The target is the virulence transcriptional regulatory protein PhoP from a Flavobacteriales bacterium.

Target sequence: MPHVVLLEDDALVRTLLTRRMLENRWQVTALADARSLDILLRQGLPDLIVVDIGLPHLDGLTVVEDLRARGITVPVLVLTAYDQPHLIAAVRGAGADDLVQKPCDHEVLIERMQRLMAA

Starting minibinder: PPLSPGEARREEYERRKALARELIGLLKEEVADKSPVVLAKLNAKLAELDRGEILPDKAVEEAIALVDNN

Predicted complex (target, then binder):
């Protein structure tokens, strides 16, 4: 059973995404902050990390950079409320594997997540 | 171009309203064939949300409570 870790500080978005992922019968661990992510990853690696970079900051980008600097190669999908091409390049440059826009078409998000976990 | 403060507040409200509607819709699917009473209450919550009578975050909180308390 795939295990997904979701990092999202907005409780409404976090709850919605968690329930969408549970519909897919995945194991989901939803976290509100990056400090909790570090503790969790020391206990075991998930199959996928989904990181919301949030508004108005790029804190999710820093999270991805830190993961890669620590040698963690778990696939990372970034969620963003913004539709900006320069952000896409920056997110991939930080080491993320894919990016999906919020409010997401959840079918697209699930398909992207499945693809990353199957690779 | 950047949104004015008023436009930004309205756009954010509509965004949260849409998210709340989507979540409550998902909750309706979870209960659809199991609890007609809860389904009716979720539909009433959606109507309140659509009419602006309840804030999106509050609507979600109440909708989740309706489902989780069954």
């Amino acid at each position: 059973m795939p295990h997904v870790v979701l990092l999202e500080d907005d409780a409404l978005v976090r709850t919605l995404l968690t329930r969408r992922m549970l519909e897919n019968r995945w194991q989901v661990t939803a976290l509100a902050d990056a400090r909790s992510l570090d503790i969790l990853l020391r206990q075991g690696l998930p199959d996928l990390i989904v990181v919301d970079i949030g508004l108005p900051h790029l804190d999710g980008l820093t999270v991805v950079e830190d993961l890669r600097a620590r040698g963690i190669t778990v696939p990372v999908l970034v969620l963003t409320a913004y539709d900006q091409p320069h952000l896409i390049a920056a997110v991939r440059g930080a080491g993320a594997d894919d990016l999906v826009q919020k409010p997401c078409d959840h079918e697209v998000l699930i398909e992207r997540m499945q693809r990353l976990m199957a690779a | 171009p950047p949104l004015s403060p008023g436009e930004a507040r309205r756009e954010e409200y509509e965004r949260r309203k849409a998210l709340a509607r989507e979540l409550i819709g998902l909750l309706k699917e979870e209960v659809a064939d199991k609890s007609p009473v809860v389904l009716a209450k979720l539909n009433a919550k959606l109507a309140e949300l659509d009419r602006g009578e309840i804030l999106p975050d509050k609507a979600v909180e109440e909708a989740i409570a309706l489902v989780d308390n069954n």

All structures and binding outcomes here are computed predictions rather than measurements.

If R15Y is engineered into this binder, the target is predicted to find it a tighter partner. Arg15, on the binder's first helix, forms a salt bridge with target Asp10, whereas tyrosine rests against target Pro103 in a loop. Aromatic rings often pair well with proline, which may repay the lost charge pair. Binder Glu22 also gains a hydrogen bond to target His106, and binder Leu23 now reaches target Arg19. This candidate becomes the parent, the design on which further mutations are made.

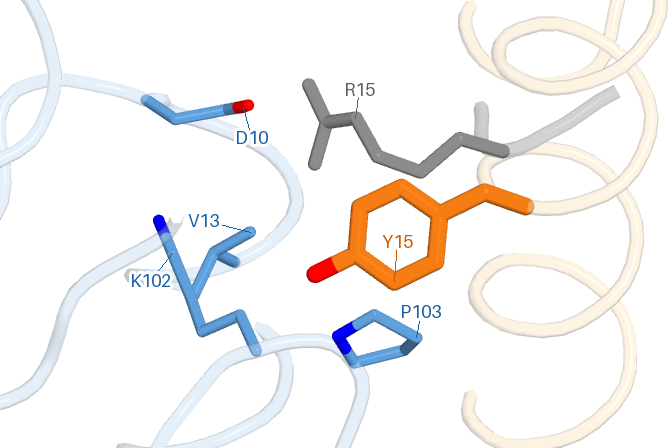
R15Y near target Asp10, Val13, Lys102 and Pro103, with the old side chain gray, the new one orange and target residues blue. In every panel, a dashed line is a polar contact in that particular model; only those that persist from model to model count as bonds in the text.

The D68P variant's predicted grip is about the same as the parent's. Asp68, on the binder's third helix, has a salt bridge to target Arg19, and proline makes no lasting contact in its place. The bridge therefore looks dispensable, but with nothing gained, the parent keeps Asp68.

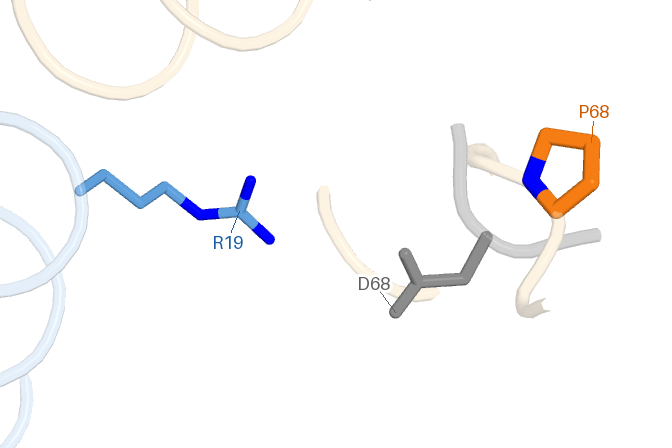
D68P shown with target Arg19.

The computed binding verdict on E22V is much worse. In the binder's first helix, Glu22 lies against target Leu16, Arg20 and His106, forming a salt bridge with the arginine and a hydrogen bond with the histidine. Valine's side chain can make neither polar interaction, which may be why this candidate has no reliable bound arrangement. Glu22 stays.

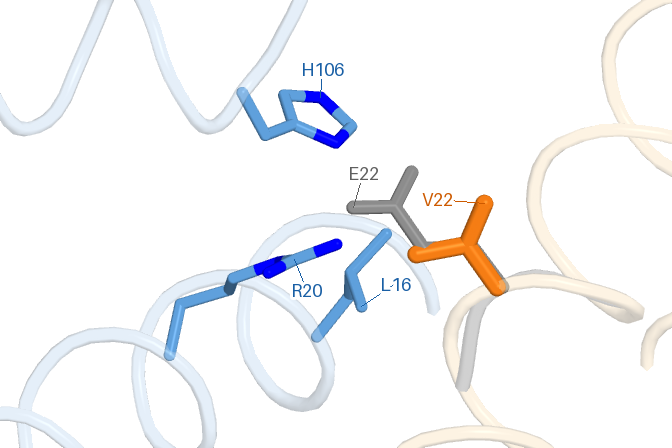
E22V laid onto the parent's pose, with target Leu16, Arg20 and His106.

Put R16F into the binder, and the target is expected to find it a far looser partner. Arg16, also on the first helix, pairs with target Asp10 while leaning on target Leu12. Phenylalanine could in principle supply the greasy contact but has no charge for the aspartate. The candidate cannot be placed on the target with confidence and is dropped.

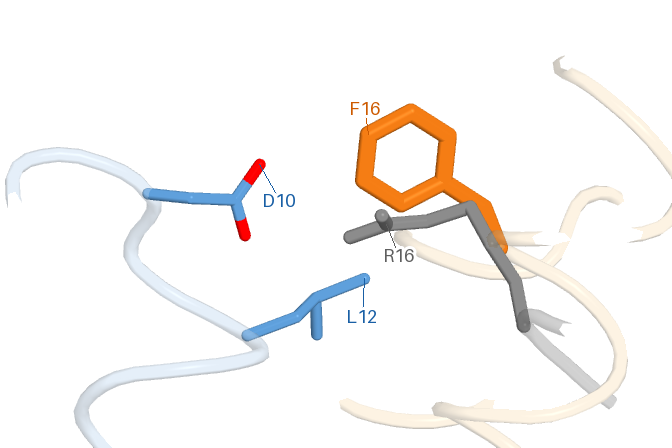
R16F beside target Asp10 and Leu12.

The E29R variant's modelled grip is tighter than before. Glu29, on the binder's first helix, sits close to target Glu23, putting negative charges side by side. Arginine turns that into a salt bridge. It also brings its own positive charge near target Arg20, but the trade appears worthwhile. E29R joins R15Y in the parent.

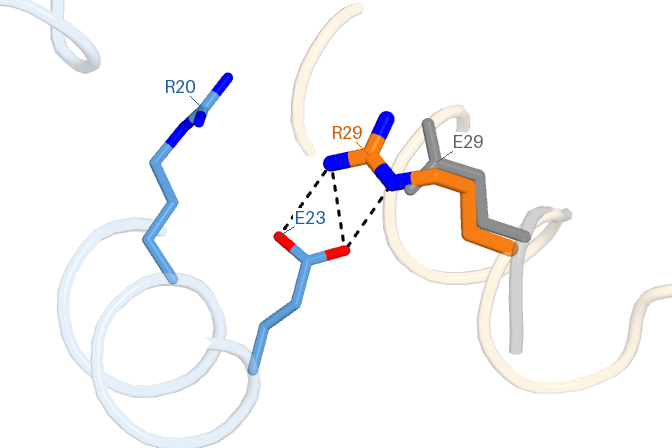
E29R with target Arg20 and Glu23.

For I64V, the verdict is improved predicted binding. At this position on the binder's third helix, isoleucine and valine alike only graze target Thr15 and Arg19, so the direct contacts don't explain the gain. Binder Leu26 does acquire a contact with target Arg19, perhaps because the smaller side chain lets its surroundings settle differently. The parent is now R15Y+E29R+I64V.

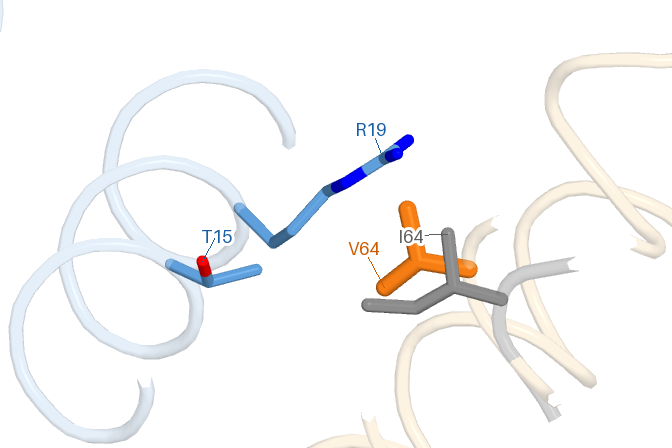
I64V near target Thr15 and Arg19.

With Y15E built in, the target is predicted to find the binder a looser partner. Binder Tyr15 lies against target Pro103, while glutamate finds no stable partner. Both charged residues tried here fare worse than tyrosine, suggesting that this loop is better served by a broad ring. Tyr15 is retained.

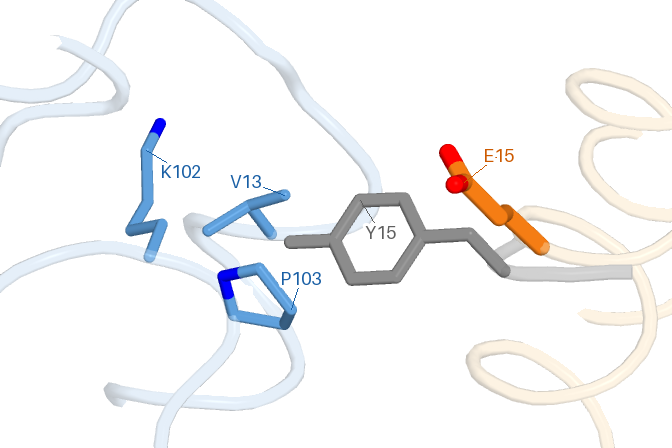
Y15E alongside target Val13, Lys102 and Pro103.

Made on the current parent, E22V gives a far looser computed grip. This time there is a bound arrangement to inspect. Valine still touches target Leu16 but loses the salt bridge to target Arg20 and both the packing and the hydrogen bond with target His106. Binder Leu26 also slips off target Arg19. Hydrophobic contact alone seems insufficient here, and the parent keeps its glutamate.

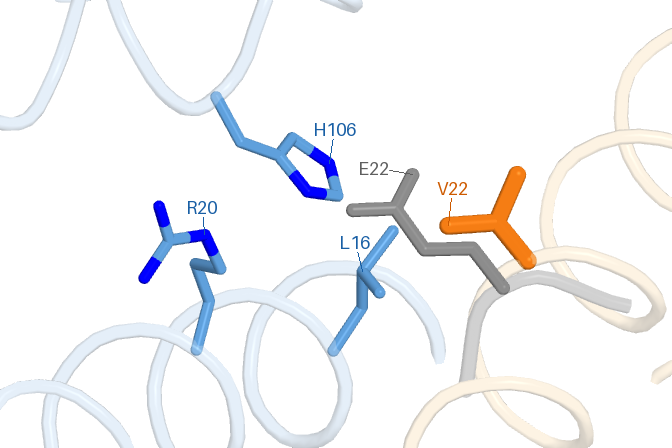
E22V with target Leu16, Arg20 and His106.

The verdict on L23Q is that predicted binding worsens sharply. Leu23, on the binder's first helix, nestles against Thr15, Leu16 and Arg19 of a target helix. With glutamine, no dependable binding pose emerges. A likely reason is that its amide must shed water to enter a patch better suited to hydrocarbon. The mutation is discarded.

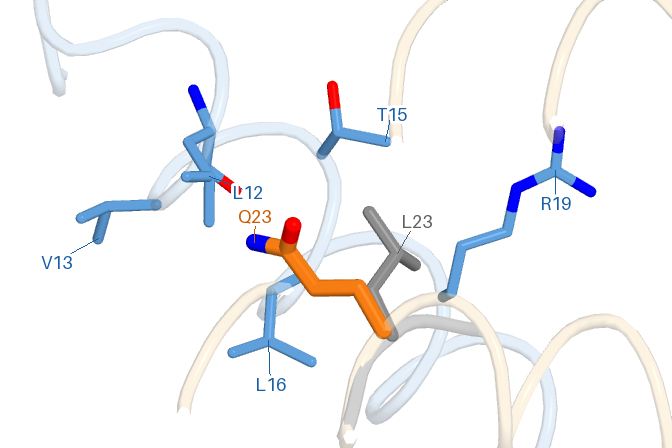
L23Q laid onto the parent's pose, among target Leu12, Val13, Thr15, Leu16 and Arg19.

If D68V goes into the binder, the target is expected to find it a much looser partner. Binder Asp68 gives up its salt bridge to target Arg19, and valine makes no steady contact of its own. It is tempting to blame the missing bridge, but proline loses it too at little apparent cost. The contacts leave that difference unexplained, and Asp68 stays.

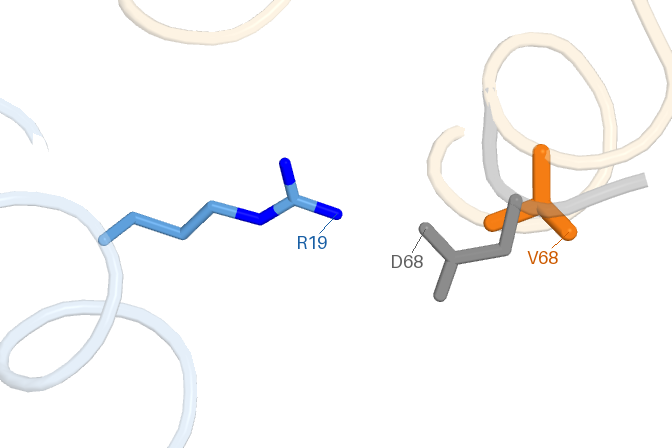
D68V shown with target Arg19.

The V67W variant's predicted hold is far looser than the parent's. On the binder's third helix, Val67 only brushes target Arg19, and the much larger tryptophan does no more. Meanwhile, neighboring binder Asp68 loses its bridge to that arginine. Given D68P, this loss is probably not the whole story, and the bulky ring may disturb the local fit. Val67 is kept.

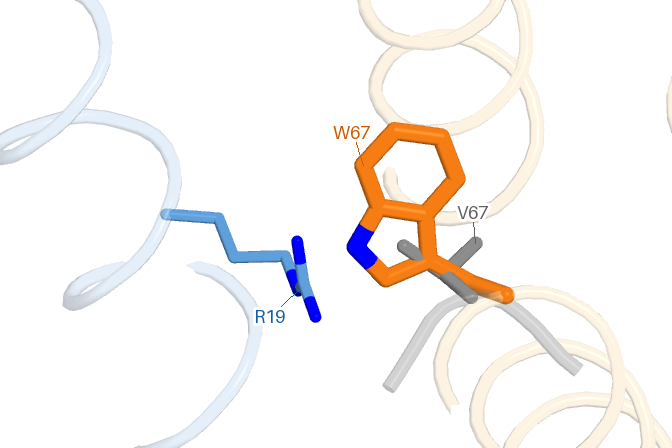
V67W beside target Arg19.

For L26V, the computed binding verdict is an improvement. Leu26, on the binder's first helix, sits against target Arg19 and Arg20, and valine preserves those contacts. The shorter side chain may leave the long arginines more room, though the contacts themselves show no cause. The parent becomes R15Y+L26V+E29R+I64V.

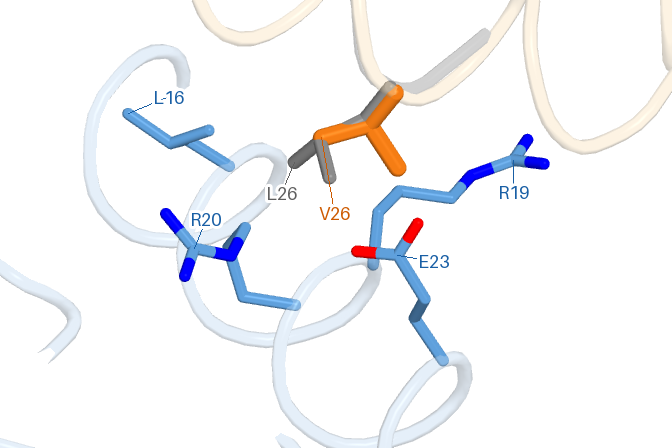
L26V among target Leu16, Arg19, Arg20 and Glu23.

Engineer in L19P, and the target is predicted to find the binder a far weaker partner. Binder Leu19 covers target Leu12 and Leu16, while proline reaches only Leu12. Further away, binder Tyr15 leaves target Pro103, binder Glu30 stops packing against target Arg19, and binder Asp57 moves away from the like charge of target Asp10. Proline lacks the backbone NH that helical hydrogen bonding needs, so a distorted first helix could explain such widespread changes. Leu19 stays.

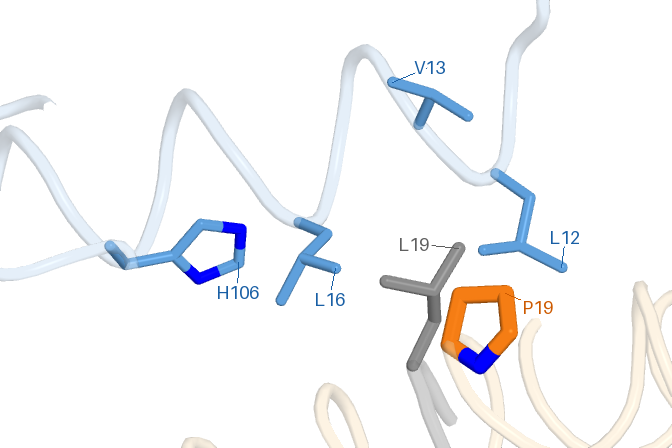
L19P with target Leu12, Val13, Leu16 and His106.

The D33G variant's modelled grip is essentially no tighter or looser than before. Asp33 lies in a binder loop, where neither it nor glycine keeps contact with the target, so an even result is reasonable. The parent is unchanged.

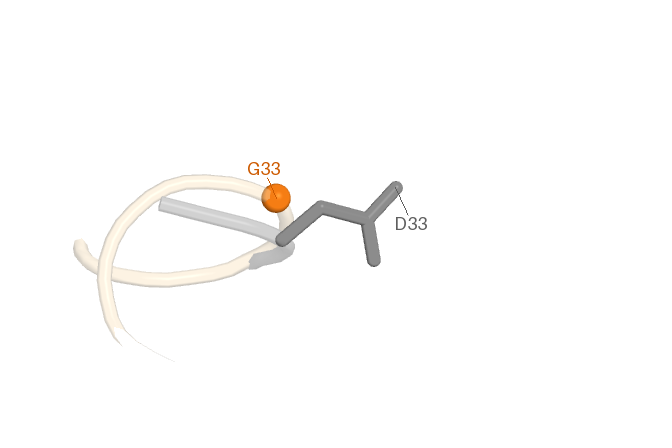
D33G, with no target residue close enough to be drawn.

The verdict on R9E is that predicted binding holds about steady. Arg9 is early in the binder's first helix, and neither it nor glutamate engages the target. Even a charge reversal seems to matter little there, and the mutation is not carried forward.

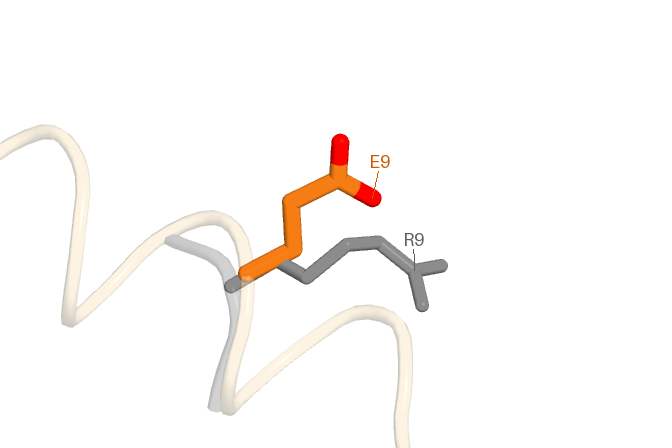
R9E, with no target residue near enough to appear.

If R29A is introduced, the target is expected to find the binder a looser partner. Alanine has no stable target contact, so it removes both binder Arg29's salt bridge to target Glu23 and its closeness to the positive charge of target Arg20. The bridge apparently outweighs that repulsion, which suggests that E29R does more than remove an ill-placed glutamate. Arg29 remains.

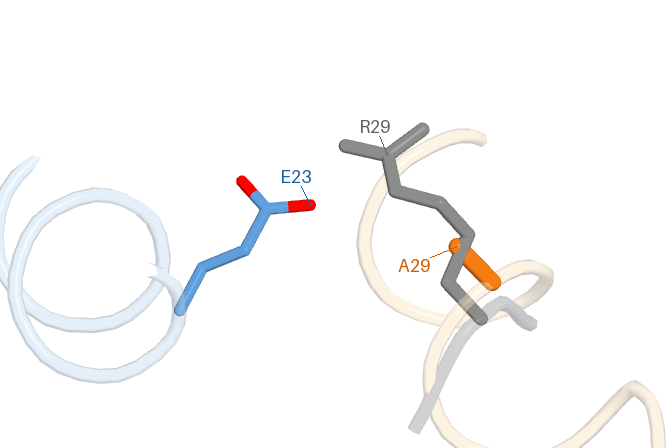
R29A shown with target Glu23.

The best design in this ranked series is R15Y+L26V+E29R+I64V, predicted to bind far better than the starting binder and with a confidently modelled interface.

Final sequence: PPLSPGEARREEYEYRKALARELIGVLKREVADKSPVVLAKLNAKLAELDRGEILPDKAVEEAVALVDNN

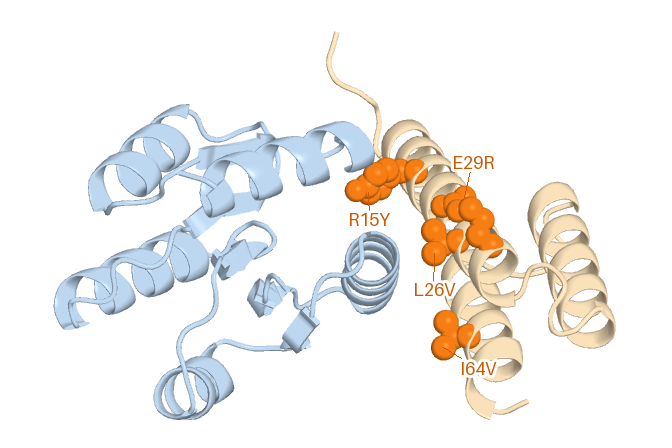
The whole final complex, with the target pale blue, the binder pale orange and the side chains of R15Y+L26V+E29R+I64V as orange spheres.

Against this target, the predictions favor an unbroken binder helix that lays aliphatic side chains along target Leu12, Thr15, Leu16, Arg19 and Arg20. Binder Leu19 and Leu23 are central, with Val26 and Leu27 extending the strip and Val60 meeting target Leu12 from the third helix. Modest size is often enough: valine ranks above leucine at binder position 26, above isoleucine at 64 and far above tryptophan at 67.

Around that strip, the predictions favor matched polar partners. Binder Arg16 pairs with target Asp10, binder Glu22 with target Arg20 and His106, and binder Arg29 with target Glu23. Binder Glu30 also bridges to target Arg19, although no candidate tests it. At binder position 15, the preferred choice is a tyrosine ring against target Pro103.

The changes predicted to hurt are hydrophobic replacements for binder Arg16 or Glu22, a polar side chain at 23, proline at 19, charged residues at 15, loss of the positive charge at 29 and bulk at 67. Binder position 68 needs care, since it tolerates proline but not valine, while positions 9 and 33 appear indifferent to the mutations tried.